Side-chain replacements in a minibinder against a tail assembly chaperone

The target is a tail assembly chaperone from Burkholderiaceae, or possibly one domain of it: MPILSKATKGAILSAPHLKTETVDVPEWGDGVAVIVSEMSGLARDAYYAKHKADDKDVPISAVQADLLLVTVVDESGTQVLDESDIEALRAQGSAALDRVADAAMRINGMKPGAVEGAAKNSGAATSGASGSDSLPVSGSQ

Its site combines nonpolar and aromatic side chains on helices with two loop stretches, one rich in aspartate and one carrying methionine, lysine and proline.

The starting binder has 66 residues and meets this site with two helices: MSRRERLEAQEEKVQYEIGVRMKKFIVDFWDAAGSGDHEEAAKLRREYQEYFDRKEAEIAALRAAM

Predicted complex (target, then binder):
């Protein structure tokens, strides 16, 4: 467990420490990719507040779009989508939306990935030996 | 209405049901995790994965029938 100090907290806490995954989206064009990120505490609070009070049933594409608003980031870790993008996102094909949303759920612990499947199958040895491979497997989904 | 059109309507209904369940899962998962109930969060994740796998199999069967 790392120990913050008065000397180090400014540097450590001035940058976010969020996991990210790059997801290829060839349906949107050659070489197109998105970066999905672990939600910050603020992103999670915003998502929760928006959806806890709203019991309205919504179609899957709207649920996926709302998730992408809080998880898709640029290379600096800044969210790139907002409410004005929802209808454009929902107009995209289901395969692309499913792939990006699945990755967003997986990096946020909401969905098991290939690493969990491997652990169930053979125990930790292959996962531990393949720690660097988890990024390529995640990216290929 | 043709057989293909009926199967497409069934798939659309299953996709809608998944959306309703996905929204509920995400909210409930973060509610459990935010309150520190990590056992409940893990249970919710497992139950959602089982549900999702079953619904994807239903969709695959519908598409194969078209």
């Amino acid at each position: 467990m790392p120990i913050l100090s008065k000397a180090t907290k400014g540097a450590i806490l001035s940058a976010p420490h969020l996991k990210t995954e790059t997801v290829d989206v060839p349906e949107w064009g050659d070489g197109v990719a998105v970066i999905v990120s672990e939600m910050s505490g603020l992103a999670r609070d915003a998502y929760y507040a928006k959806h806890k009070a709203d019991d309205k049933d919504v179609p899957i594409s709207a649920v996926q779009a709302d998730l992408l608003l809080v998880t898709v980031v640029d290379e600096s870790g800044t969210q790139v989508l907002d409410e004005s993008d929802i209808e454009a996102l929902r107009a995209q094909g289901s395969a692309a939306l499913d792939r990006v949303a699945d990755a967003a759920m997986r990096i946020n612990g909401m969905k098991p990935g290939a690493v969990e499947g491997a652990a169930k199958n053979s125990g930790a040895a292959t996962s531990g030996a393949s720690g660097s491979d988890s990024l390529p497997v995640s990216g290929s989904q | 209405m043709s057989r293909r059109e009926r199967l497409e309507a069934q798939e659309e209904k299953v996709q809608y049901e998944i959306g309703v369940r996905m929204k509920k899962f995400i909210v409930d998962f973060w509610d459990a995790a935010g309150s520190g109930d990590h056992e409940e969060a893990a249970k919710l994740r497992r139950e959602y994965q089982e549900y999702f796998d079953r619904k994807e199999a239903e969709i695959a069967a519908l598409r194969a029938a078209m």

Its first helix runs from the target's acidic loop, D54 to P59, past target Y47 and Y48 to M110. Its second helix meets the target loop from G109 to P112. All structures and effects described here are computed by structure prediction, and none is measured. Each trial modifies the incumbent, the best design so far, and its replacements are kept only if the variant ranks higher.

Trial 1 makes the replacement R45→A. Computed binding goes up sharply, and the variant becomes the incumbent. On the second helix, arginine hydrogen-bonds to the backbone of target G109 and rests against M110, whereas alanine touches target K111. Farther away, binder Q15 gains a backbone hydrogen bond with target I60. Removing a long, positive side chain near a lysine may let the whole binder settle better.

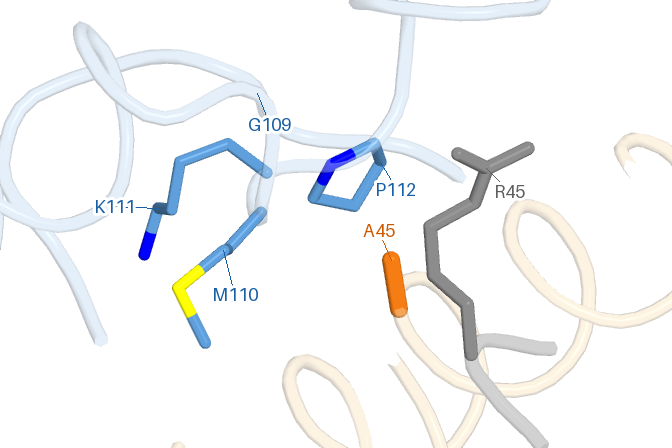
R45→A beside target G109 to P112, with the old side chain gray, the new one orange and target residues blue. Throughout, dashed lines are the polar contacts of just the one model drawn; the discussion ignores those that don't recur across predictions.

Trial 2 tests Y16→N, giving a large predicted loss. Tyrosine, on the first helix, covers target D57, V58 and P59, but asparagine scarcely reaches this loop. The backbone bond from binder Q15 also disappears, suggesting that the broad ring helps seat this end of the helix.

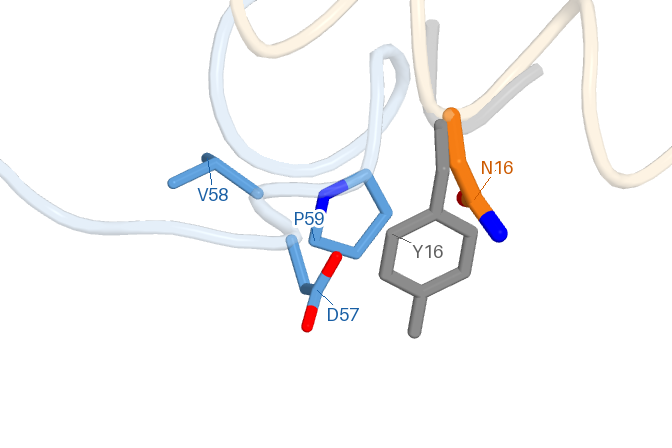
Y16→N beside target D57, V58 and P59.

Trial 3 combines D31→N with Q49→Y, and predicted binding is much weaker. Aspartate hydrogen-bonds to target Y48, which the neutral asparagine only grazes. At position 49, tyrosine adds contact with target M105 but gives up glutamine's hydrogen bond to K111. Either lost bond could matter, and the pairing cannot separate them.

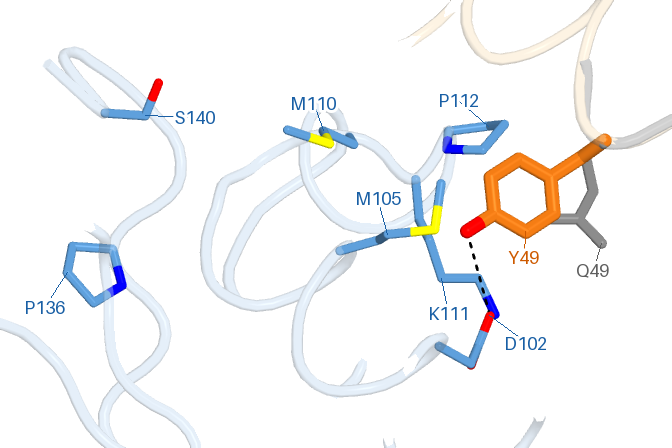
Q49→Y near target M105, K111 and P112.

Trial 4 pairs F25→M with E56→D, and computed binding goes down. Phenylalanine lies against target M105 and M110, while the flexible methionine makes little contact with either. Binder position 56 remains negative beside target D98. Lost ring packing is the likelier cause, although it is not isolated.

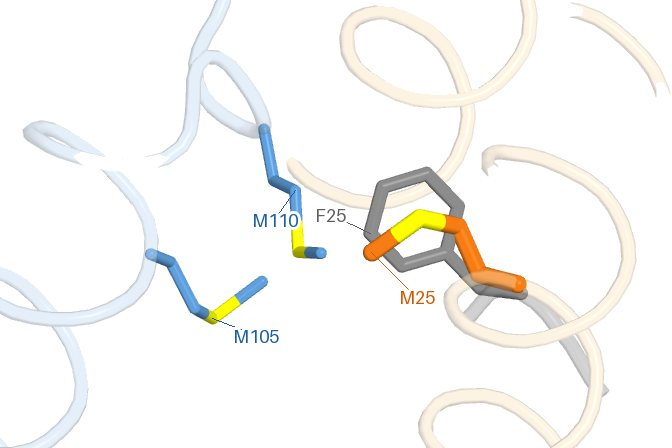
F25→M beside target M105 and M110.

Trial 5 introduces I26→R and Y48→E into the binder, and is expected to reduce affinity greatly. In the incumbent, I26 contacts target Y47 and M110, and binder Y48 contacts target M105. The variant cannot be placed reliably, so its contacts are unknown. Burying charges against these largely nonpolar partners is plausibly costly.

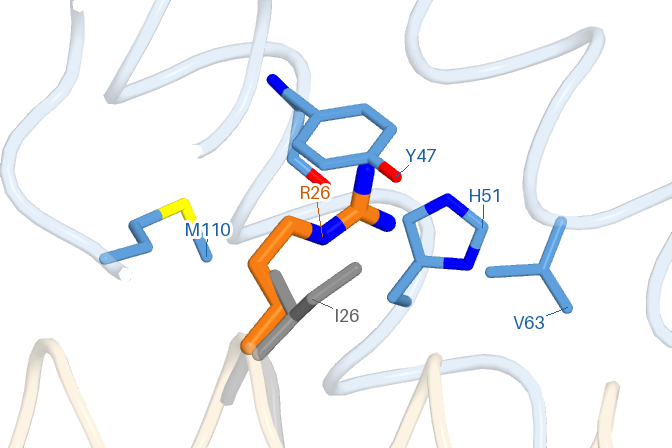
I26→R, with the variant overlaid on the incumbent's pose, near target Y47, H51, V63 and M110.

Trial 6 makes Q49→W alone, and predicted binding is reduced. Tryptophan reaches target M105 and hydrogen-bonds to the backbone of M110, but glutamine's bond to target K111 is lost. In this background, the added surface apparently fails to repay the exchange.

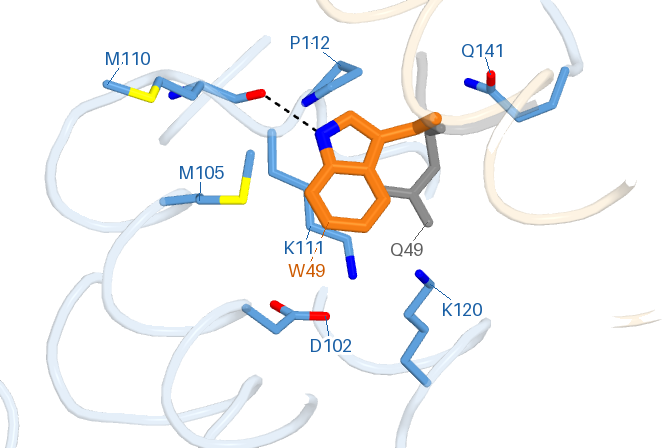
Q49→W near target M105, M110, K111 and P112.

Trial 7 combines G19→N and G34→S, with a large predicted loss. No dependable bound arrangement emerges. In the incumbent, G19 lies just within reach of target V58, P59, I60 and V63, while G34 has no consistent partner. This points tentatively to position 19, where the absence of a side chain may permit a close approach.

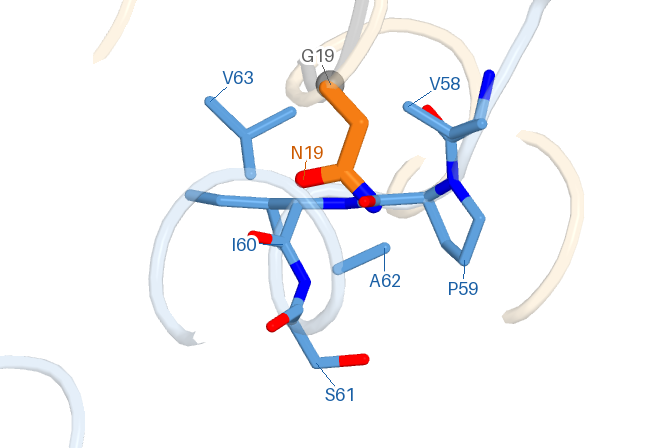
G19→N, with the variant overlaid on the incumbent's pose, beside target V58 to V63.

Trial 8 pairs W30→F with E56→K. Predicted binding is improved, and both replacements join A45 in the incumbent. Phenylalanine keeps tryptophan's contacts with target R44, Y48 and M110 and adds M39. Lysine turns a like-charge encounter with target D98 into a salt bridge. Both changes make chemical sense, but their shares of the gain are unknown.

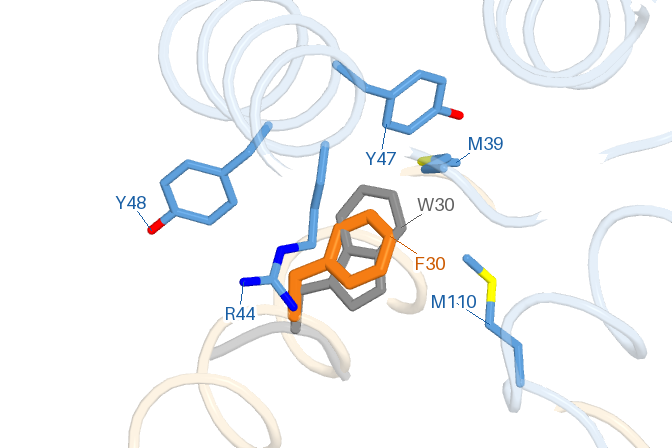
W30→F among target M39, R44, Y47, Y48 and M110.

Trial 9 tests K23→Y with A45→I, and computed binding goes down steeply. Tyrosine retains contact with target H51 and V63 but loses lysine's hydrogen bonds to the backbone of target D54 and K56. Isoleucine spreads across target M110, K111 and P112. Losing the hold on the acidic loop is a plausible cause, though crowding at position 45 may contribute.

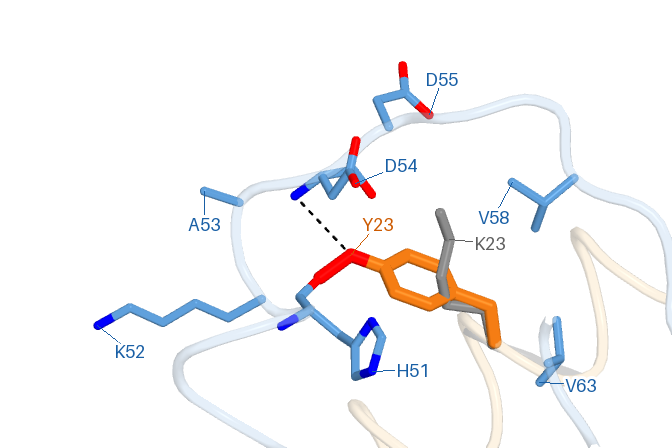
K23→Y near target H51, D54 and V63.

Trial 10 combines V20→R and A45→V. Predicted binding is essentially unchanged, so the incumbent stays. Arginine converts simple contact with target D57 into a salt bridge, and valine at position 45 reaches target M110 and P112 as well as K111. These additions do not explain the flat result, a reminder that more contacts need not mean a better design.

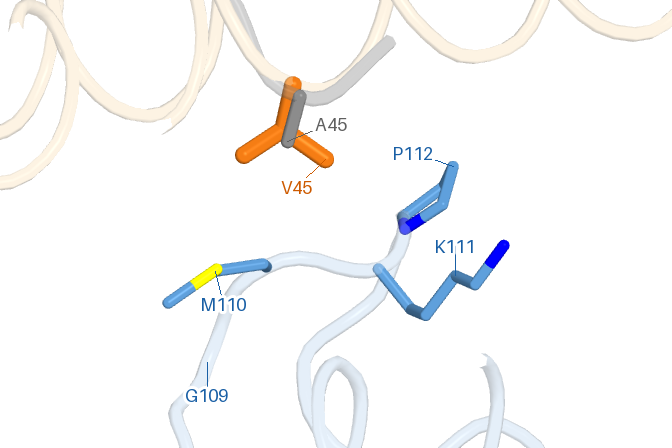
A45→V beside target G109 to P112.

Trial 11 makes G19→M alone, and predicted binding is far weaker. Methionine meets target Q64 in place of glycine's light contacts around P59 and I60. The binder shifts, its Q15 loses the backbone bond to target I60, and its Y16 leaves target D57 and V58. Together with trial 7, this suggests there is little room for a side chain here.

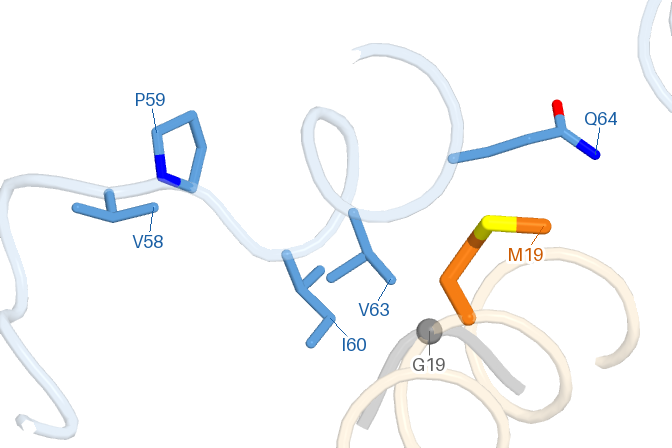
G19→M near target V58, P59, I60, V63 and Q64.

Trial 12 pairs F25→M with R46→W, producing a large predicted loss. Methionine keeps no stable contact where phenylalanine meets target M105 and M110. Tryptophan settles against target P112, which arginine only brushes, but the salt bridge from binder K56 disappears. Both variants containing M25 fare poorly, which argues for the ring without isolating its effect.

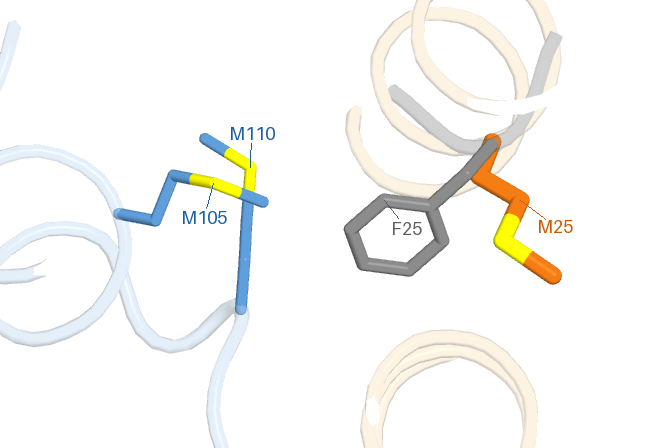
F25→M with target M105 and M110.

Trial 13 applies Q49→W to the present incumbent. Predicted binding is about the same, and the replacement is not kept. Tryptophan again exchanges the hydrogen bond to target K111 for one to the M110 backbone, and now touches target D102 as well as M105. The contrast with trial 6 suggests that a replacement's effect depends on the surrounding sequence.

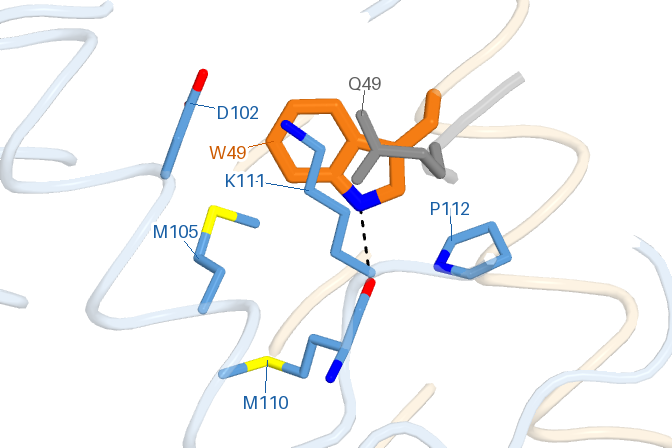
Q49→W near target D102, M105, M110, K111 and P112.

Trial 14 introduces V20→K and R46→L. Computed binding goes up, and both pass into the incumbent. Leucine rests on target P112 more fully than arginine does, a good nonpolar match. Lysine only skims target D57 and V58, where valine presses against D57, though its charge may suit the acidic loop. Neither replacement can be credited alone.

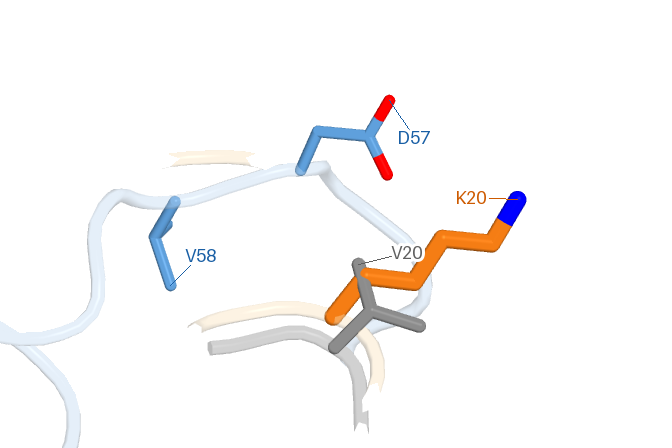
V20→K beside target D57 and V58.

Trial 15 combines I26→V with D31→I and is expected to reduce affinity. The shorter valine keeps target Y47 but trades H51 for M110. Isoleucine at position 31 still touches target Y48, yet cannot accept a hydrogen bond from its hydroxyl. As in trial 3, losing that bond accompanies a setback, although a second replacement again clouds the cause.

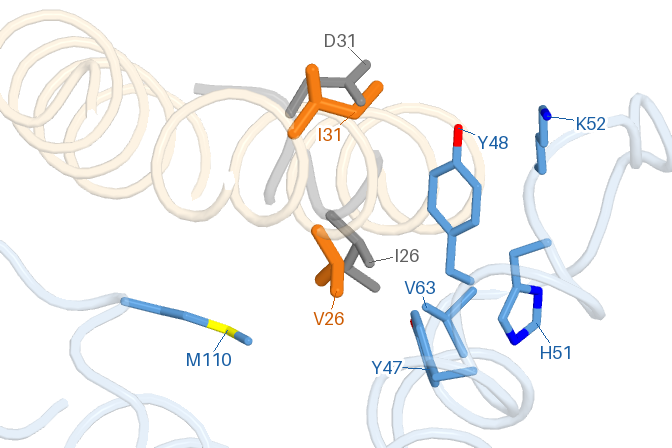
I26→V and D31→I near target Y47, Y48, H51 and M110.

Trial 16 tests I26→K alone, and predicted binding is greatly reduced. Isoleucine lies against target Y47 and H51, while lysine hydrogen-bonds to Y47 and contacts V63 and M110. The new bond probably cannot repay the cost of drawing a charge out of water, an interpretation that also fits arginine in trial 5.

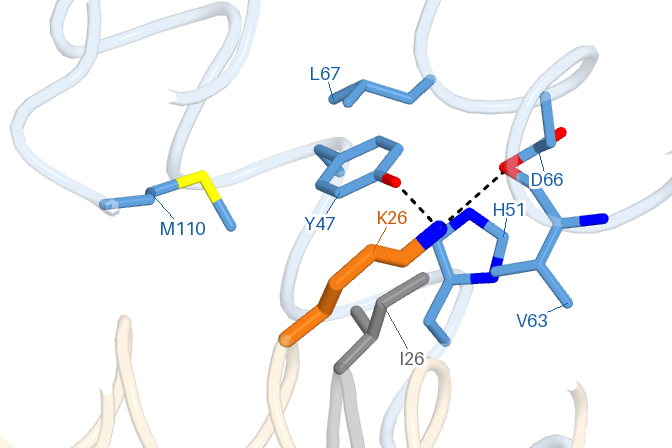
I26→K among target Y47, H51, V63 and M110.

Trial 17 pairs K23→E with R63→H, and predicted binding is weaker. Glutamate gains a hydrogen bond to target H51, but cannot donate to the backbone of target D54 and K56 as lysine does, and it brings negative charge toward the acidic loop. Histidine loses arginine's hydrogen bond to target S94. Either change may be responsible.

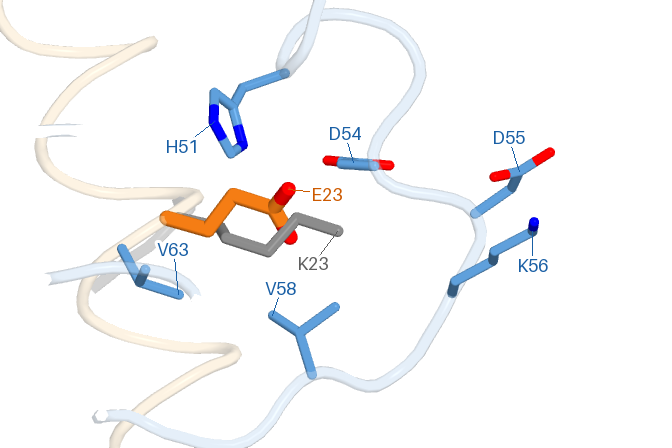
K23→E near target H51, D54, K56 and V63.

Trial 18 makes Y48→P and K56→N in the binder, with a large predicted loss. Proline gives up tyrosine's contact with target M105 and may distort the second helix. Asparagine loses the salt bridge to target D98 and touches V137 instead. The binder shifts and its Q15 backbone bond breaks, so the disturbance extends beyond the replaced residues.

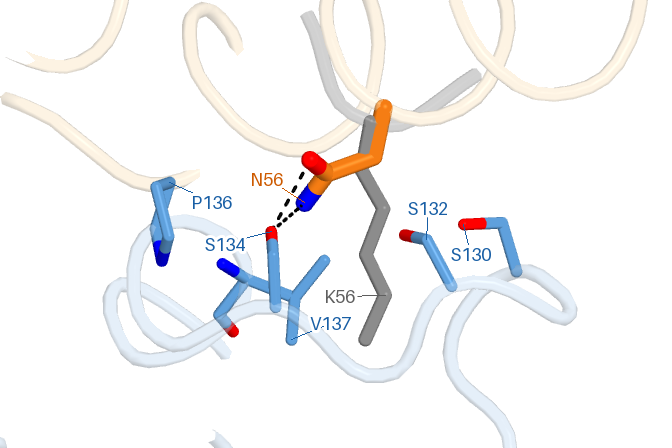
K56→N, with the incumbent overlaid on the variant's pose, near target S134, P136 and V137.

The best design is the variant from trial 14, carrying V20→K, W30→F, R45→A, R46→L and E56→K. Its interface is modelled with confidence, and its predicted binding is far stronger than that of the starting binder.

Its sequence is: MSRRERLEAQEEKVQYEIGKRMKKFIVDFFDAAGSGDHEEAAKLALEYQEYFDRKKAEIAALRAAM

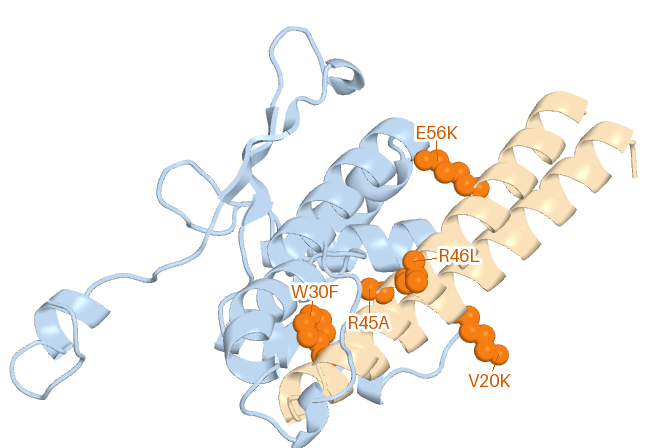
The final complex, with the target pale blue, the binder pale orange and side chains that differ from the start as orange spheres.

Against this target, the predictions favor a first helix with aromatic Y16 over target D57 to P59, glycine at position 19, and K23 donating hydrogen bonds to the acidic loop's backbone. They favor a nonpolar center, with F25 against target M105 and M110, I26 against target Y47 and H51, and F30 reaching target M39. Beside it, binder D31 supplies a hydrogen-bond acceptor for target Y48. On the second helix, they favor a small residue at position 45, leucine at 46 against target P112, tyrosine at 48 against target M105, and a positive charge at 56 facing target D98. Lysine at binder position 20 also fits. The preferences at positions 16, 19, 26 and 45 rest on single replacements, while the others are inferred from pairs.

The predictions argue against charge at binder position 26, bulk at 19, arginine at 45, loss of the rings at 16 and 25, and probably proline within the second helix. Large aromatic residues at position 49 add contact without a predicted gain, so glutamine remains the favored choice there.